# Fitting an antibody to a thermonuclease surface

How do you grip a surface where charged side chains sit beside greasy ones? The target, a thermonuclease family protein from Roseobacteraceae, presents that mixture across its helices and loops. A binder must cover the nonpolar parts while replacing the hydrogen bonds that polar groups lose when water is pushed aside.

Target sequence: MVDGDTLWLGRIKVRLNGIDAPERGQPRFAAATRALRDVTRGQVVTRRLNGEKSYDRYIGSCFVGSVDVAAFVIASGNALDCARYSGGRYRSLETQEARRYITQAPYC

Starting antibody Fv: VH: QVQLVQSGAEVKKPGSSVKVSCKASGYSITESRYHWVRQAPGQGLEWIGYIDPEIGSTEYNQNFKDKATITADESTNTAYMELSSLRSEDTAFYFCARGRFSLKYWGQGTTVTVSS VL: DIQLTQSPSSLSASVGDRVTMSCKSSQSLFKEELNIIYLAWYQQKPGKAPKLLIYWGSILQSGVPSRFSGSGSGTDFTLTISSLQPEDIATYYCHQSYDGFTFGGGTKLEIK

Structure prediction before any mutation:
């Protein structure tokens, strides 16, 4: 587990597309990292990579069962929708807590 | 490893109040929500409410709005539930639990007995 | 408020039996945007705190034996134990977290 929007799946690192989780040093970084760990720990995680790579990360979506883990992290109050890359897909899942405490990245 | 340790059993008179504590270890209480659940003798589980300690927000079961007050103290990593105007039907086992939507970690429970 | 009705209230079965129990919700627990069913199942043994078995209707909590499974949709849910073991003596509760939080009345499971 890396942080609230990036995780290890076997030998690859996956950046969850369309989610804006707190960076190290920002409020809720530990909570977001733990939310992603908690939803994936001990579960089969399936991936759908979109063919893009950012530095050492593949870009895509991850699922536990049929549940998009990015959607769950956002709905848990630990990240924001990143509309530039999601098209607004997760916006309705944002919580008041997340909007209050998380500063959205400028590229979103 | 997350552990939730609750305060000891309480015996109270009708009309008084009680404050039960739930000390978390392993993680800061600001990383999740903390719930309180009641179980009267021989009865099922009844959700009381929760607190999100990072922002101080609470939600209560309608039946407990005027009975329970849930608080948290980040500096001691402890959640609290205070029950007011105690009546004999408040005699029960009280649990704290950690989780946002499903309750993965539970305290050992605290017996509150209300008798005259 | 969302009500959960569990049936039967008590159940007796033999070791090795397939056991099923039901939970019915007064309204749908499915949040389409997340593709999540906000229903969980808990096991409670006498004198102990409840233990989470299943969440999201069907996802087995880590460390829970694979003989436990959850199924259902919308409003009707089933917990199944494929081969009952002696240590499964407990009361089982369903729990919704769609709107507020509600437990069902429980199903007490005994072994013959």

Antibody residues are marked HC (heavy chain) or LC (light chain) and numbered sequentially along each chain. Unmarked residues belong to the target. Each step is compared with the baseline, the best design so far. However plausible, the structures and binding effects here are computed, not measured.

## 1. LC E33S/W56M/I59Y

Problem: LC E33 touches L93, LC W56 lies against V39, V64, V67 and F72, and LC I59 meets V64. What does LC E33S/W56M/I59Y do?

Solution: Computed binding goes down sharply, and the variant cannot be placed reliably. Losing tryptophan's broad cover of a nonpolar patch is a plausible cause, though no mutation is isolated.

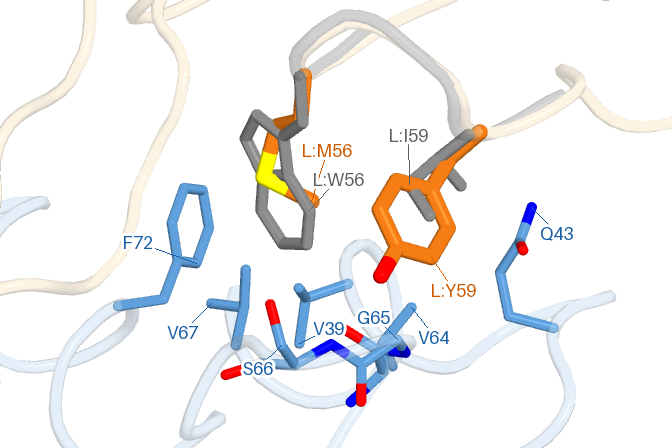
LC W56M/I59Y, laid onto the baseline pose near V39, V64, V67 and F72, with old side chains gray, new ones orange and target residues blue. Dashes in these pictures mark polar contacts in a single prediction; the description keeps to bonds found in a majority of the models.

## 2. HC I55V

Problem: HC I55 rests against E97 and Y101. Does trimming one carbon with HC I55V matter?

Solution: The mutation is predicted to weaken binding. Its contacts are uncertain, but valine may be too short to fill the space.

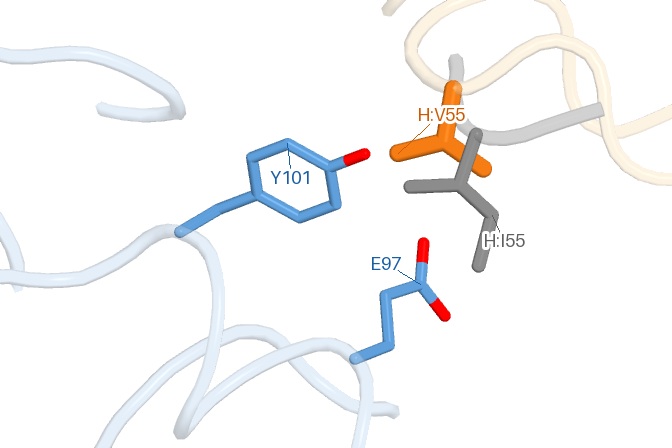
HC I55V beside E97 and Y101.

## 3. LC E33V

Problem: LC E33 is a charged residue touching nonpolar L93. How does LC E33V fare?

Solution: It scores below the baseline, with no dependable structure to explain why. A short, branched, nonpolar side chain may suit this loop poorly.

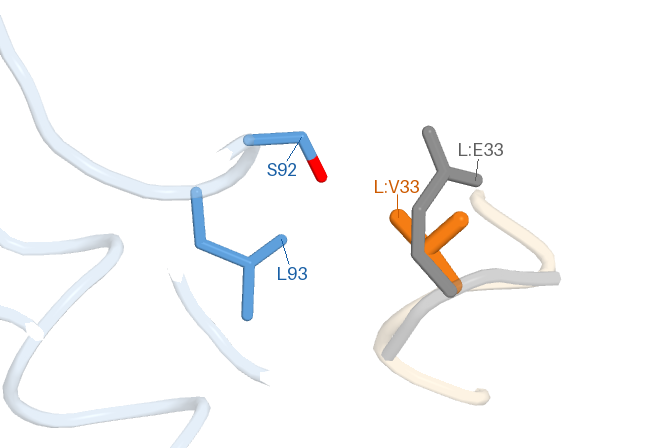
LC E33V near S92 and L93.

## 4. HC Y27D

Problem: HC Y27 leans on R34 and hydrogen-bonds to it. What happens when HC Y27D introduces a negative charge?

Solution: Computed binding goes down, and the pose becomes uncertain. Aspartate complements arginine in charge but may lack the reach to replace tyrosine.

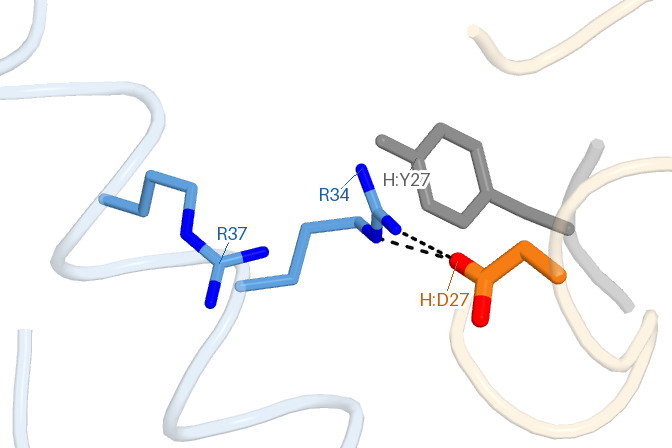
HC Y27D near R34 and R37.

## 5. HC E54N/I55Y/S57L

Problem: HC E54 forms a salt bridge with R28, HC I55 touches E97 and Y101, and HC S57 has no lasting contact. What follows from HC E54N/I55Y/S57L?

Solution: The trio is predicted to strengthen binding and becomes the baseline. HC N54 hydrogen-bonds to R28, while HC L57 grazes E97. HC Y55 keeps isoleucine's contacts, reaches R28 and hydrogen-bonds to the G77 backbone. Elsewhere, LC I36 picks up F72. The tyrosine looks useful, but this step alone cannot assign credit.

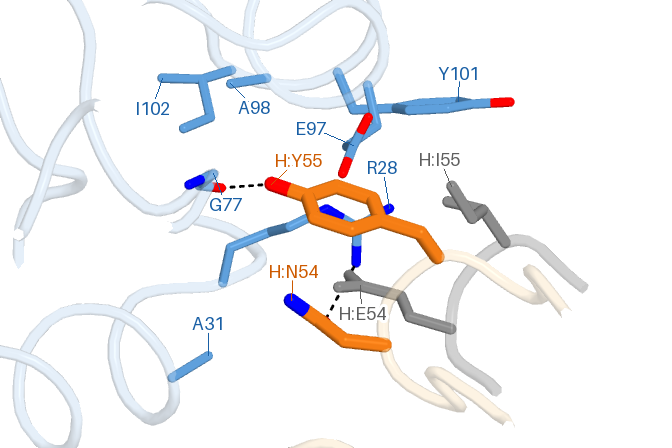
HC E54N/I55Y among R28, G77, E97 and Y101.

## 6. HC E31I

Problem: HC E31 touches A30 and R34, forming a salt bridge with the latter. What if HC E31I removes the charge?

Solution: It scores level with the baseline and is not kept. Isoleucine contacts A30, A31 and R34, so extra packing may offset the lost ion pair.

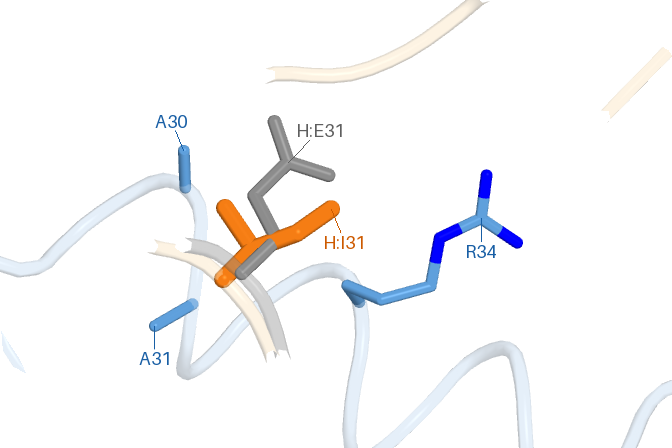
HC E31I beside A30, A31 and R34.

## 7. LC N35M

Problem: LC N35 hydrogen-bonds to both the backbone and side chain of S66. How does LC N35M compare?

Solution: It scores far below the baseline and yields no trustworthy pose. Methionine cannot reproduce the amide's hydrogen bonds, which probably explains the drop.

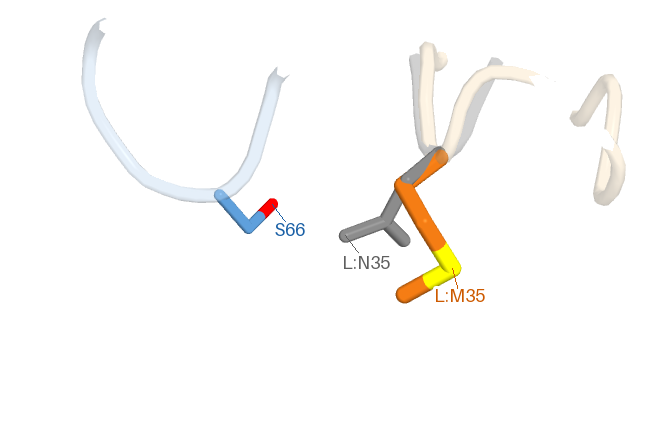
LC N35M beside S66.

## 8. HC E31T/F101D and LC L34V

Problem: HC E31 meets A30 and pairs with R34, HC F101 touches F72, and LC L34 contacts A71, A75 and L93. What do HC E31T/F101D and LC L34V do together?

Solution: They are predicted to weaken binding greatly, leaving the contacts unresolved. Placing a charge beside F72 and shortening the leucine are both suspects, but their effects cannot be separated.

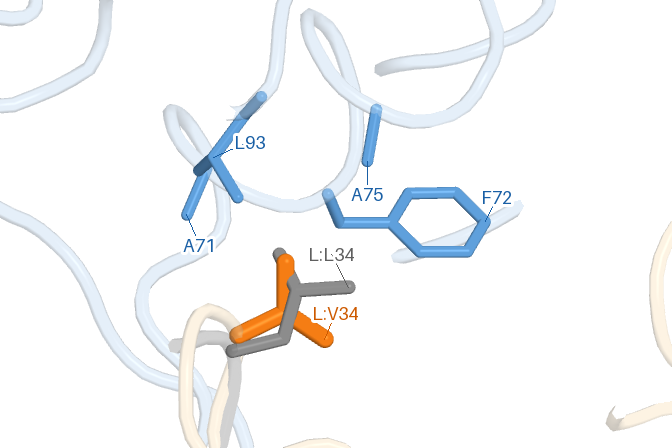
LC L34V near A71, F72, A75 and L93.

## 9. HC N54R/Y55E and LC S62Y

Problem: HC N54 hydrogen-bonds to R28, HC Y55 contacts R28, G77, E97 and Y101, and LC S62 touches G42. What comes of HC N54R/Y55E with LC S62Y?

Solution: Computed binding goes down steeply. No reliable structure emerges, but like charges could contribute, with arginine near R28 and glutamate near E97.

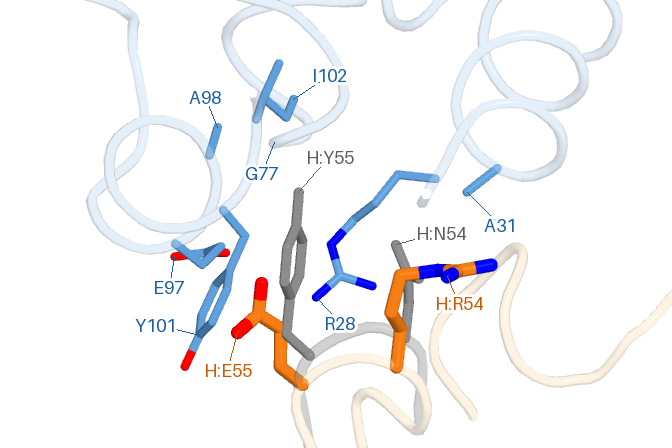
HC N54R/Y55E, laid onto the baseline pose near R28, G77, E97 and Y101.

## 10. LC Y55R

Problem: LC Y55, a framework residue, hydrogen-bonds to Q43. What is the effect of LC Y55R?

Solution: The variant scores far below the baseline, and its placement is unclear. Arginine can donate hydrogen bonds too, but a flexible cation may substitute poorly for a rigid, neutral ring.

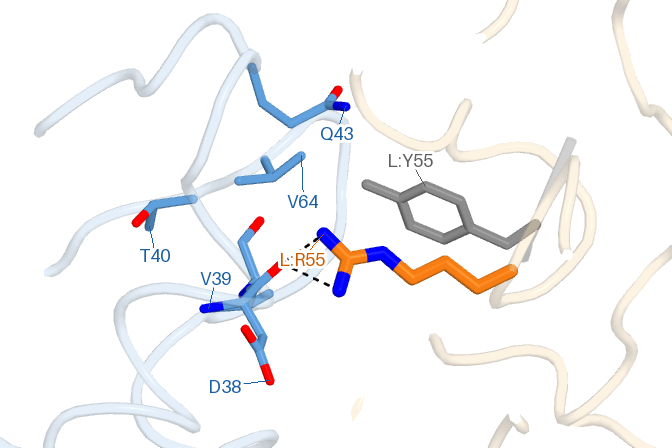
LC Y55R near D38, V39, Q43 and V64.

## 11. HC N54E

Problem: HC N54 touches R28 and hydrogen-bonds to it. What happens when HC N54E restores the original glutamate?

Solution: Computed binding goes up, and the mutation is carried forward. HC E54 forms a salt bridge with R28, hydrogen-bonds to its backbone and to Y101, and lies against both residues. These interactions probably outweigh LC I36 losing contact with F72. The predicted gain over the start now rests on HC I55Y/S57L alone.

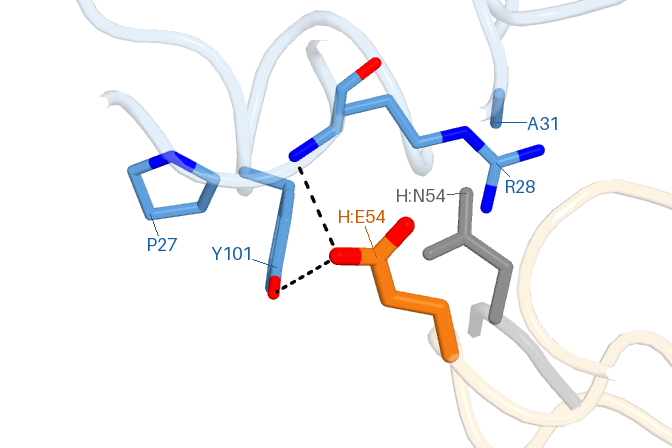
HC N54E beside P27, R28 and Y101.

## 12. LC L34W

Problem: LC L34 sits among A71, A75 and L93. How does the larger ring of LC L34W fare?

Solution: It is predicted to weaken binding severely. With no credible pose to inspect, crowding is a reasonable guess.

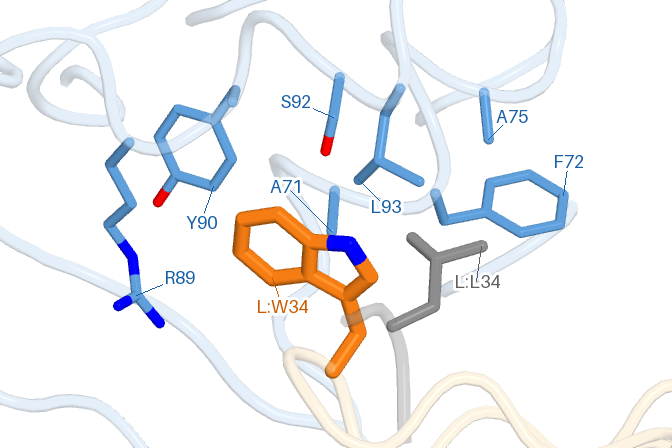
LC L34W near A71, A75, Y90 and L93.

## 13. HC R100Y

Problem: HC R100 began paired with E97 and close to the like-charged R28, but in the current baseline it only touches S76. What does HC R100Y change?

Solution: The variant scores far above the baseline and replaces it. HC Y100 hydrogen-bonds to R28 and N78 while its ring meets F72 and S76. HC F101 gains contact with A75, and HC Y27 loses its hydrogen bond to R34. Tyrosine probably suits this spot because it serves nonpolar and polar neighbors at once.

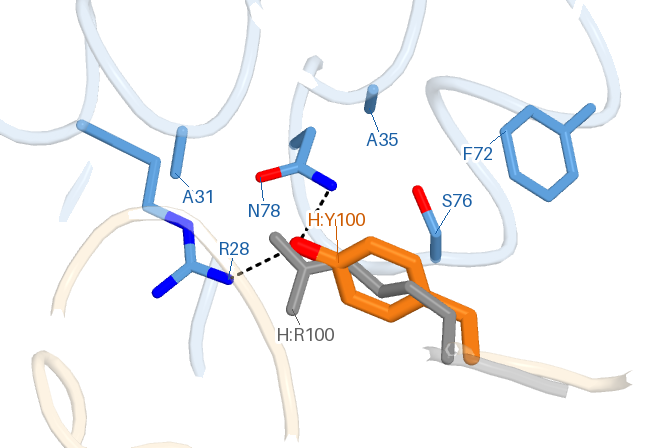
HC R100Y among R28, F72, S76 and N78.

## 14. HC Y55L

Problem: HC Y55 lies against R28, E97 and Y101 and hydrogen-bonds to the G77 backbone. How does HC Y55L compare?

Solution: Computed binding goes down. Leucine keeps the packing partners but loses the G77 bond. HC Y100 also loses its bond to R28, and HC R33 now sits near that like charge. Tyrosine may therefore help organize its neighbors as well as make its own contacts.

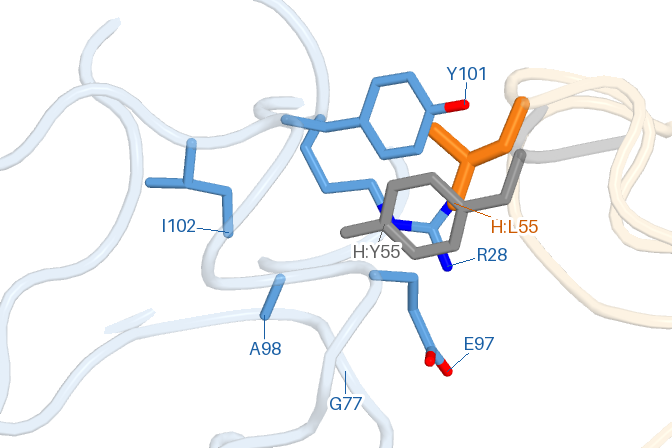
HC Y55L near R28, G77, E97 and Y101.

## 15. HC Y55Q/L57P and LC E33N

Problem: HC Y55 spans R28, G77, E97 and Y101, HC L57 touches E97, and LC E33 brushes S92 and L93. What follows from HC Y55Q/L57P with LC E33N?

Solution: The combination scores far below the baseline. HC Q55 touches Y101 and makes a backbone hydrogen bond with the target's R100, HC P57 retains E97, and LC N33 grazes R89. HC E54 trades its R28 salt bridge for a backbone hydrogen bond and loses packing against Y101, while HC Y100 loses its R28 bond. Disruption around R28 is a likely cause, though no single mutation can be blamed.

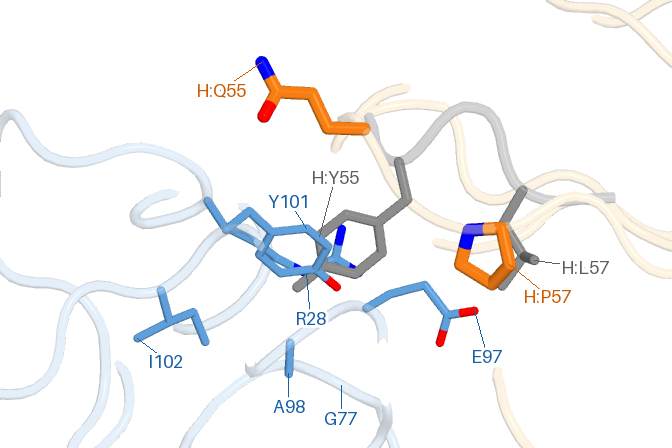
HC Y55Q/L57P near R28, G77, E97 and Y101.

## 16. HC Y55D

Problem: HC Y55 contacts both positive R28 and negative E97, along with G77 and Y101. What does HC Y55D do here?

Solution: It is predicted to weaken binding greatly. Aspartate forms a salt bridge with R28 and touches Y101, but gives up G77 and E97. HC E54 loses packing against Y101, and HC Y100 again loses its R28 bond. A new ion pair apparently cannot repay those losses.

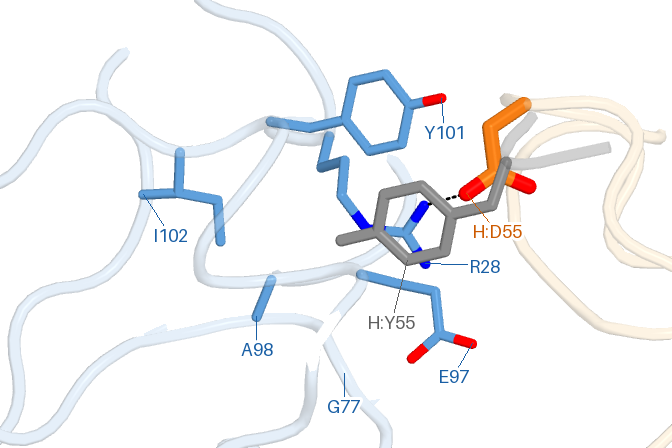
HC Y55D near R28, G77, E97 and Y101.

## 17. HC Y105W

Problem: HC Y105 only skims D38. Does HC Y105W make a difference?

Solution: Computed binding is about unchanged, and the baseline stays. Tryptophan meets D38 more fully, but an aromatic face probably gains little against a carboxylate.

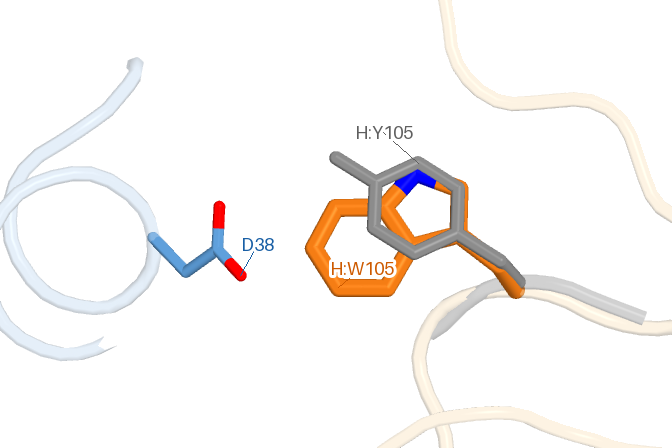
HC Y105W beside D38.

## 18. LC E33K

Problem: LC E33 makes glancing contact with S92 and L93. What happens when LC E33K reverses its charge?

Solution: It scores about even with the baseline and is not adopted. Lysine just reaches R89. Given valine's result on an earlier baseline, a long, polar side chain may matter more here than the sign of its charge.

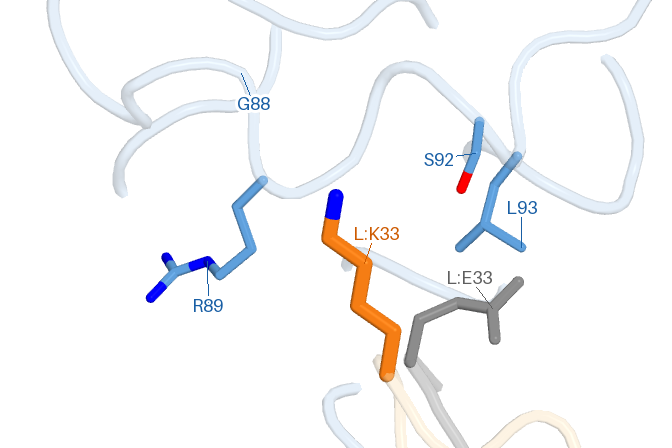
LC E33K near R89, S92 and L93.

## What this target wants

The best design comes from step 13 and carries HC I55Y/S57L/R100Y. It scores far above the start, and its interface is predicted with confidence.

Final sequence: VH: QVQLVQSGAEVKKPGSSVKVSCKASGYSITESRYHWVRQAPGQGLEWIGYIDPEYGLTEYNQNFKDKATITADESTNTAYMELSSLRSEDTAFYFCARGYFSLKYWGQGTTVTVSS VL: DIQLTQSPSSLSASVGDRVTMSCKSSQSLFKEELNIIYLAWYQQKPGKAPKLLIYWGSILQSGVPSRFSGSGSGTDFTLTISSLQPEDIATYYCHQSYDGFTFGGGTKLEIK

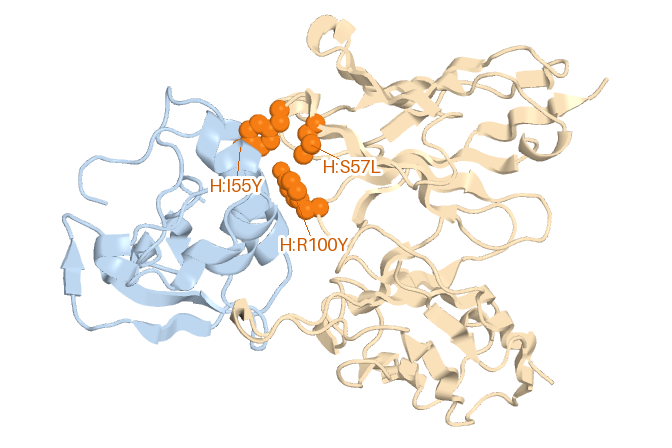
The final complex, with the target pale blue, the antibody pale orange and the HC I55Y/S57L/R100Y side chains as orange spheres.

The predictions favor a heavy chain built around R28. Acidic HC D52 and HC E54 pair with it, while tyrosines at HC 55 and HC 100 combine ring packing with hydrogen bonds, the first to G77 and the second to R28 and N78.

On the nonpolar surface, they favor keeping LC W56 over V39, V64, V67 and F72, and HC F101 against F72 and A75, although neither is tested alone. Single mutations support a medium-sized leucine at LC 34, an amide at LC 35 for S66, and tyrosine at LC 55 for Q43. HC 31, HC 105 and LC 33 each tolerate a substitution with no clear predicted gain.

The computed results argue against smaller or acidic residues at HC 55, aspartate at HC 27, valine at LC 33, tryptophan at LC 34, and arginine at HC 100 or LC 55. Around R28, they favor an opposite charge only where the surrounding packing and hydrogen bonds survive.